Biochemist: The surface our nanobody covers on the TnpV protein, from Emergencia sp. 1XD21-10, is mostly helical, with a hydrophobic patch bordered by charged side chains.

The target sequence is: MNKRKISGERRKRMDLQKEEISYRKMGNVYLPEFQEDSEELIMEETVGKYGMMRARFLYEEKGATYSSMNLQGTLLPHLKEVNQTAEEMREMLIQKRVEALGLSEEMKNENPIKWVSSMQQITMEVENAIERELITI

The starting binder is: QVQLQESGGGLVQPGGSLRLSCAASGDISKIDLMGWYRQSPGKQRELVATILNSGRANHVYSVKGRFTISRENAKNAWYLQMNSLKPEDTGVYYCHAFVIDEPYSWGQGTQVTVSS

Structure prediction before any mutation:
Amino acid sequence: MNKRKISGERRKRMDLQKEEISYRKMGNVYLPEFQEDSEELIMEETVGKYGMMRARFLYEEKGATYSSMNLQGTLLPHLKEVNQTAEEMREMLIQKRVEALGLSEEMKNENPIKWVSSMQQITMEVENAIERELITI
Amino acid sequence: QVQLQESGGGLVQPGGSLRLSCAASGDISKIDLMGWYRQSPGKQRELVATILNSGRANHVYSVKGRFTISRENAKNAWYLQMNSLKPEDTGVYYCHAFVIDEPYSWGQGTQVTVSS
């Protein structure tokens, strides 16, 4: 079964999972358990990419903290706040790196392959920094 | 390079307050993010709070509502206001300056002890 078919099944399961999934209800918050890859897509839609990464780290490496925050109803707000900070950091650092390396719209038009590879490298550097400074702490 | 120096630690009763300061010198215009970390005995260093150049701050759950990271641009200084201190907050507190593509900068640390 290819990954695209799995993605389609994830969307269908997400609709059904509001009725059949196992979840923890803490106050007014329902959070899916990290059981399969489809649960990551549901989490990402709720708290954003970096919120999902933070949730997975807490669940896997700091389970007591995860459970406490979930029990107190503070997990979702924390994950959304981390995501907002991470998205701002991403934009700031990418812009700084683009300026430092002289990457421009002219370069994008004149040498799109080099521009794309440079942007991919910058993005990887920035994502690694975000993970170290905000996610896996 | 950026040089960092923490101050403001000390011994305090539970429920008390402290204000930590981090003074930066050197190439401070390059700093992308400042953070406060702490290390309790026998544990790994952990994040407490961060602040971006925009002023956007993030605090870990265990200190949210009690601690506030801030900065004072005129003095090239960052602060951690710590209220409602608990024994669990005991540890060495480090300020951290992050500059993308440069070695991490850390201060020497300042001891915070919360004991009854």

How do they meet?

Structural biologist: The binder's CDR2 lies along target E88 and its neighbours, while CDR1 and CDR3 cover target M89, L93 and K96. Numbering runs sequentially along each chain, without an antibody scheme. All structures and binding changes here are computed predictions, not measurements.

Biochemist: Binder F98 rests against target M89, L93, A129 and E133. What outcome would you anticipate from F98N?

Structural biologist: A large decline in predicted binding. The mutant has no reliable modelled position on the target. A small polar amide probably cannot replace an aromatic ring on this largely hydrophobic patch.

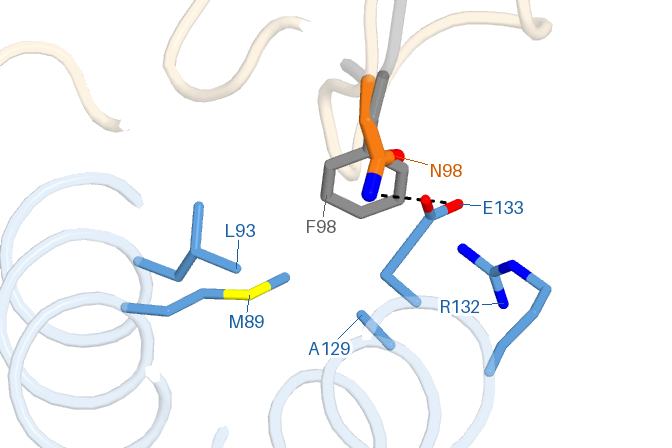
F98N beside target M89, L93, A129 and E133, with the old side chain gray, the new one orange and target residues blue. Only one of the repeated predictions is pictured each time, with dashes for its possible hydrogen bonds; the description keeps to bonds found in a majority of the models.

Biochemist: Binder N58 touches target T85. In which direction does N58H shift affinity?

Structural biologist: Downward, by the prediction. Histidine touches target E81 as well as T85, and binder Y104 gains contact with target E133, but binder L52 loses its contact with T85. The ring may unsettle CDR2 in this setting.

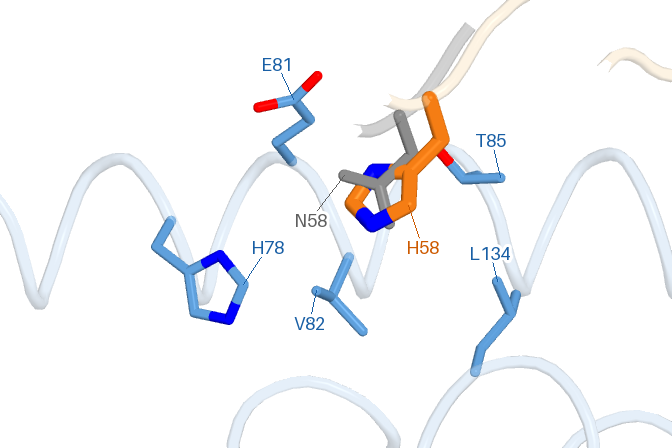
N58H near target H78, E81, V82 and T85.

Biochemist: Binder L52 lies against target T85, E88 and M89. Is the L52G mutant stronger or weaker?

Structural biologist: Much weaker in the prediction, with no dependable arrangement of the complex. Glycine removes the whole side chain, which presumably leaves a gap and makes the loop more flexible.

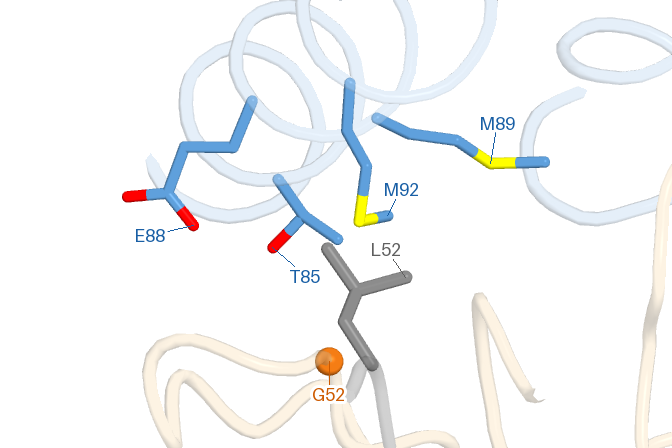
L52G facing target T85, E88, M89 and M92.

Biochemist: Binder N53 only grazes target M92, and binder N58 touches target T85. Do N53Q and N58Y together reduce affinity?

Structural biologist: No, predicted affinity seems steady. Glutamine still just brushes M92, tyrosine meets target V82 instead of T85, and binder L52 also loses T85. Gains and losses may cancel. Neither mutation is kept.

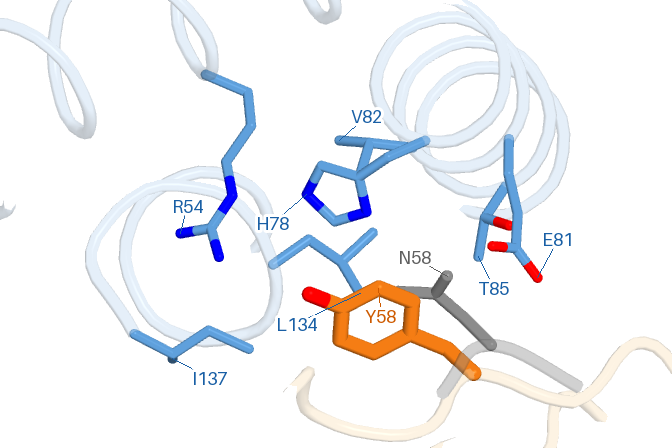
N58Y among target H78, E81, V82, T85 and L134.

Biochemist: Back to binder F98, on target M89, L93, A129 and E133. Would you expect F98V to loosen the hold?

Structural biologist: Yes, the modelled hold loosens, and the binder's placement becomes uncertain. Valine is hydrophobic but short, so this patch seems to need the ring's reach as well as its nonpolar character.

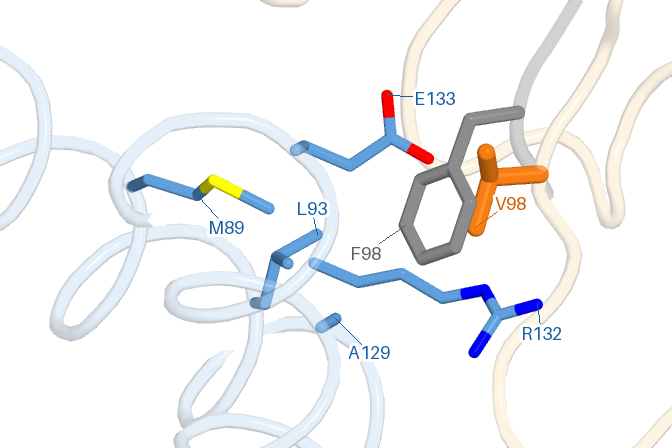
F98V beside target M89, L93, A129 and E133.

Biochemist: Binder L52 contacts target T85, E88 and M89, while binder D101 forms a salt bridge with target R97 and sits near target E125. What do you anticipate from L52E with D101G?

Structural biologist: A steep predicted decline, without a trustworthy structure. Glutamate would put negative charge beside E88, and glycine cannot bridge to R97. Either could be responsible.

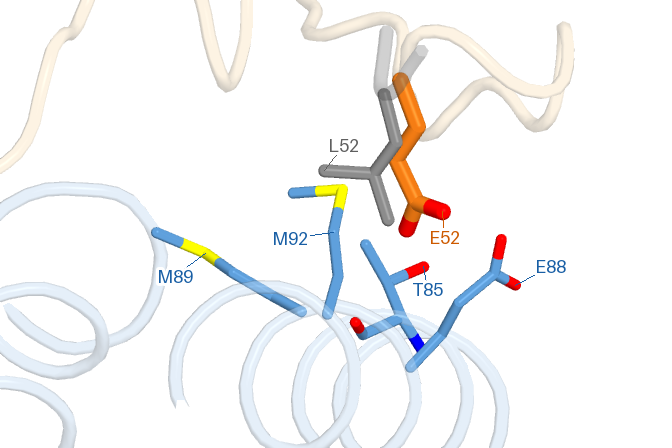
L52E, laid onto the earlier design's pose, near target T85, E88, M89 and M92.

Biochemist: Binder S54 hydrogen-bonds to target E88. Which way does S54T move affinity?

Structural biologist: Upward; predicted affinity rises. Threonine keeps the hydrogen bond and also nestles against target E88 and M92. Its extra methyl group probably adds packing while the hydroxyl does the same job as before. This mutant replaces the starting design as the reference for further mutations.

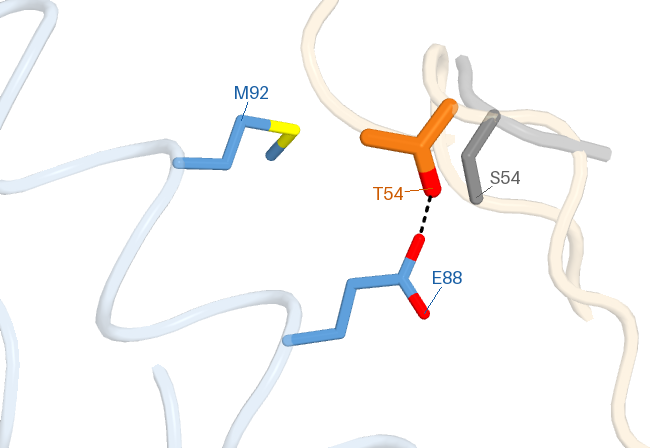
S54T next to target E88 and M92.

Biochemist: In this reference, binder L33 touches target M89, and binder N58 now touches target E81. With L33M and N58H, is binding stronger or weaker?

Structural biologist: Stronger, as modelled, so both join the reference. The flexible methionine spans target M89 and E133, and histidine hydrogen-bonds to E81. Binder H96 and Y104 lose hydrogen bonds to target E133 and R132, respectively. Since N58H alone is unfavorable in the starting design, the gain could come from methionine, or from histidine fitting better in its new context.

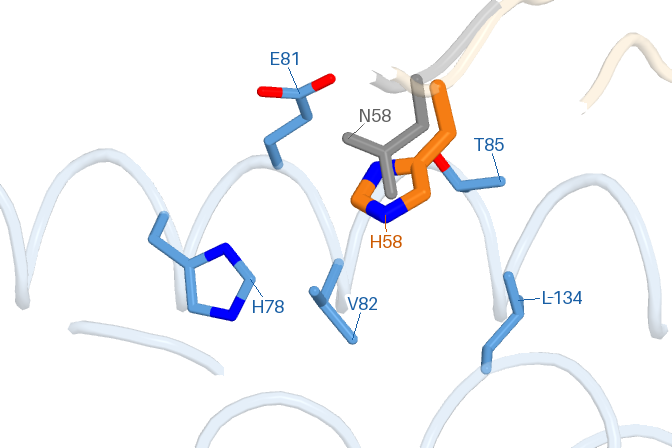
N58H with target H78, E81, V82 and T85.

Biochemist: Binder V99 makes only glancing contact with target K96. Does V99S reduce affinity?

Structural biologist: No, computed affinity seems to increase, and this becomes the reference. Serine hardly touches K96 either, but binder D101 gains a salt bridge to it and no longer sits near the like charge of target E125. Binder Y104 loses a hydrogen bond to target E133. The benefit looks indirect, perhaps through a shift of CDR3.

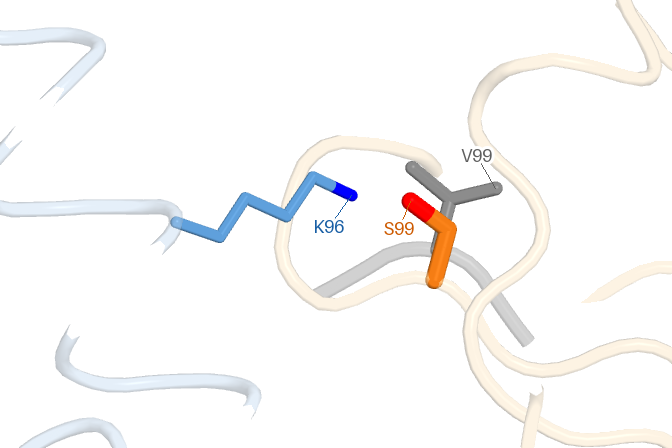
V99S near target K96.

Biochemist: Binder K30 makes a backbone hydrogen bond to target K96, and binder M34 has no consistent target contact. Would you expect K30S with M34I to loosen the hold?

Structural biologist: No, the predicted hold tightens, and both enter the reference. Serine keeps the backbone bond, isoleucine likewise lacks a lasting contact, and binder H58 gains contact with target T85. Removing a positive charge near K96 might help, as might altered packing inside the binder, but the contacts don't settle it.

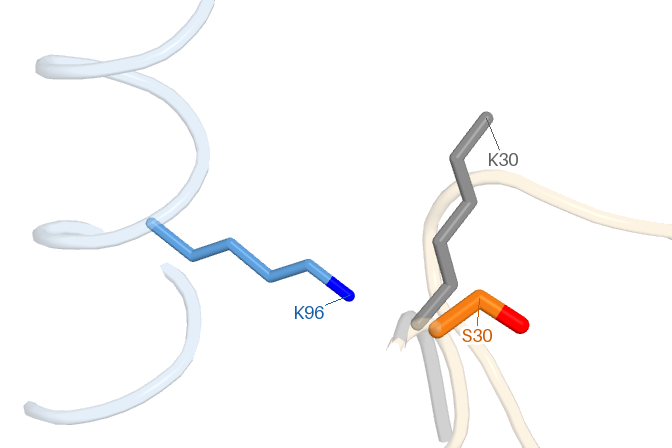
K30S beside target K96.

Biochemist: Binder D32 touches target L93 and forms a salt bridge with K96. Binder L52 now covers target T85, E88, M89 and M92. What would you anticipate from D32N with L52I?

Structural biologist: A large decline in modelled binding. Asparagine retains only L93, and isoleucine merely skims T85, E88 and M89. Binder T54 loses its packing against E88 and M92, and binder H58 its hydrogen bond to target E81. Both the missing charge and isoleucine's branching close to the backbone could contribute.

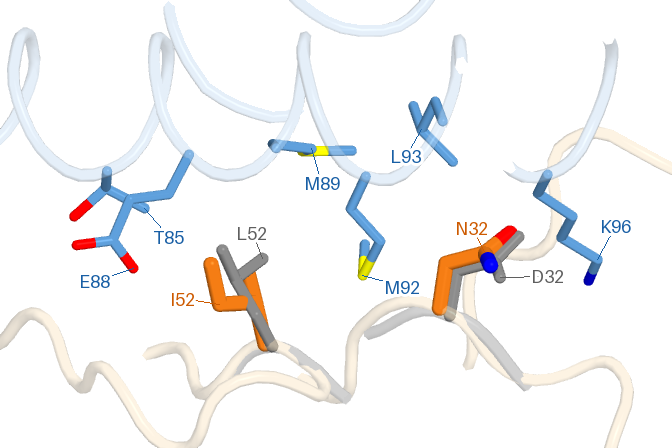
L52I and D32N along target T85, E88, M89, M92, L93 and K96.

Biochemist: Binder D32 contacts target L93 and K96, and binder D101 bridges to target K96 and R97. Where do D32Y and D101E together send affinity?

Structural biologist: Sharply downward in the prediction, with no convincing placement of the binder. Tyrosine trades a charge for bulk, while glutamate keeps its charge but lengthens the side chain. This pair cannot separate their effects.

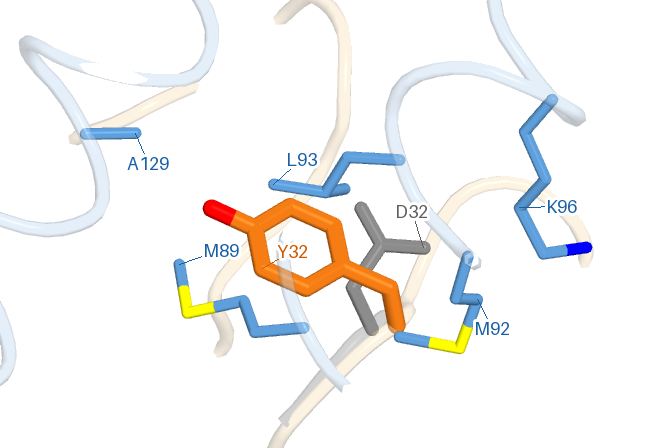
D32Y near target M89, M92, L93 and K96.

Biochemist: And D32Y alone, replacing that same aspartate against target L93 and K96: stronger or weaker?

Structural biologist: Far weaker, as predicted, and again the complex is poorly defined. D32Y is therefore enough for a large loss, which leaves D101E unresolved. A compact, negatively charged partner for K96 seems to matter here.

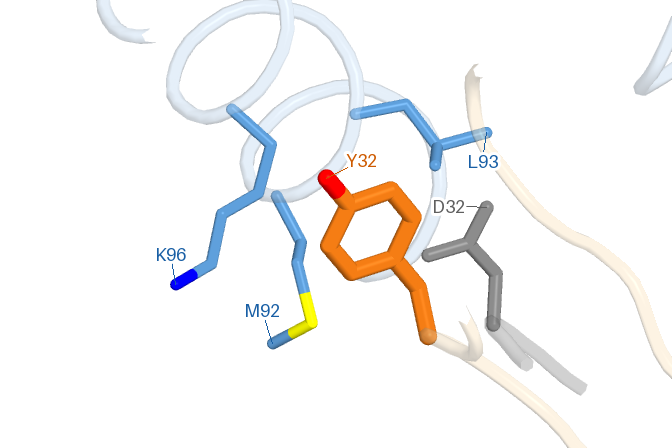
D32Y beside target M92, L93 and K96.

Biochemist: Binder N53 still just brushes target M92. Does N53S reduce affinity?

Structural biologist: No, modelled affinity seems steady, and the reference stays as it is. Serine makes the same marginal contact, so this side chain probably contributes little.

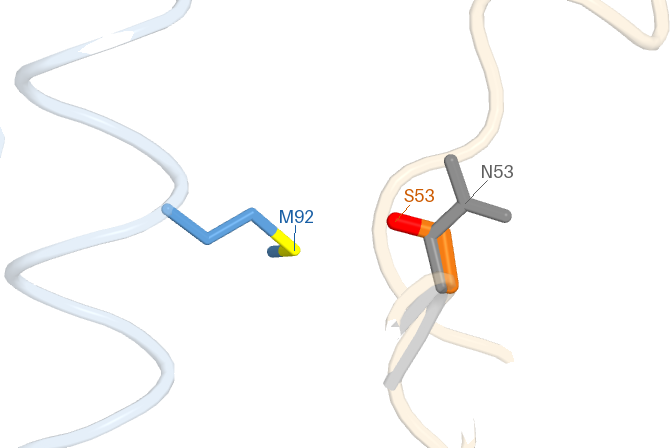
N53S next to target M92.

Biochemist: Binder L52 sits on target T85, E88, M89 and M92, and binder D101 pairs with target K96 and R97. Would you expect L52M with D101N to loosen the hold?

Structural biologist: Yes, the predicted hold loosens greatly. Methionine keeps the other contacts but loses T85, and asparagine replaces the salt bridges with a hydrogen bond to R97. Binder H58 picks up target Q84, but binder M33 and L47 lose target E133 and I137, respectively, and binder T54 loses its hydrogen bond to E88. Lost charge and altered shape are both plausible causes.

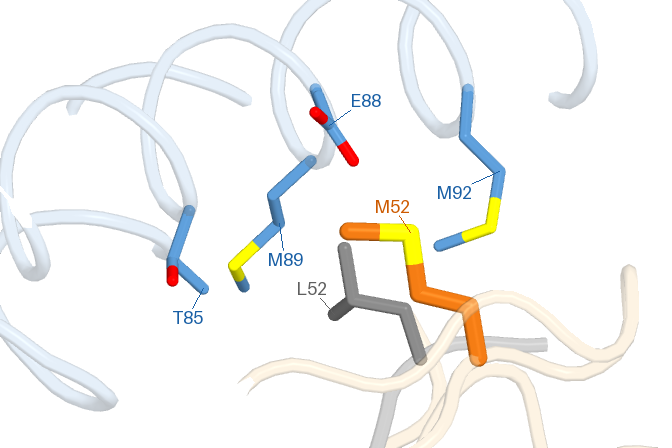
L52M facing target T85, E88, M89 and M92.

Biochemist: Which design comes out best overall?

Structural biologist: The reference carrying K30S, L33M, M34I, S54T, N58H and V99S. Its modelled interface is well defined, and its predicted binding is far better than the starting design's.

Its sequence is: QVQLQESGGGLVQPGGSLRLSCAASGDISSIDMIGWYRQSPGKQRELVATILNTGRAHHVYSVKGRFTISRENAKNAWYLQMNSLKPEDTGVYYCHAFSIDEPYSWGQGTQVTVSS

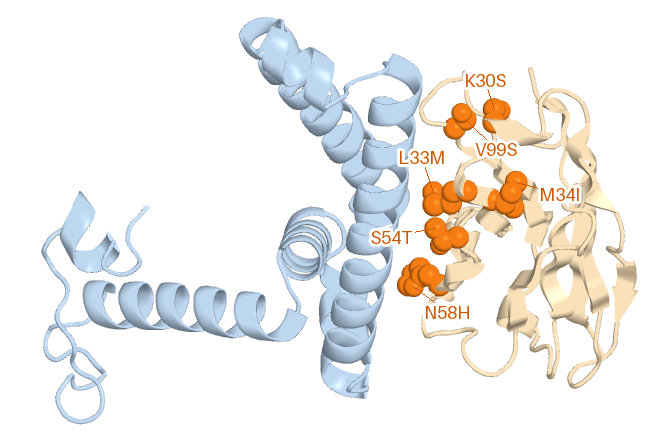
The whole final complex, with the target pale blue, the binder pale orange and side chains that differ from the start as orange spheres.

Biochemist: So what does this target want from a binder?

Structural biologist: The predictions favor a closely fitted hydrophobic centre: an aromatic ring at binder position 98 over target M89, L93 and A129, and leucine at binder position 52 against target T85, E88, M89 and M92. Beside it, they favor threonine at binder position 54, which both packs and hydrogen-bonds to target E88.

Around that centre, the favored design pairs opposite charges. Binder D32 and D101 face target K96, with D101 also reaching R97, while the untested binder R56 and K64 meet target E88 and E81. Serine at binder position 99 seems to help indirectly. Binder M33 with H58, and S30 with I34, are supported only as pairs, and position 53 appears tolerant.

The predictions argue against shrinking binder F98, stripping the side chain from L52, or putting tyrosine in place of D32. They also disfavor the double mutants that replace L52 while removing the charge from D32 or D101, even when leucine's replacement is another hydrophobic residue.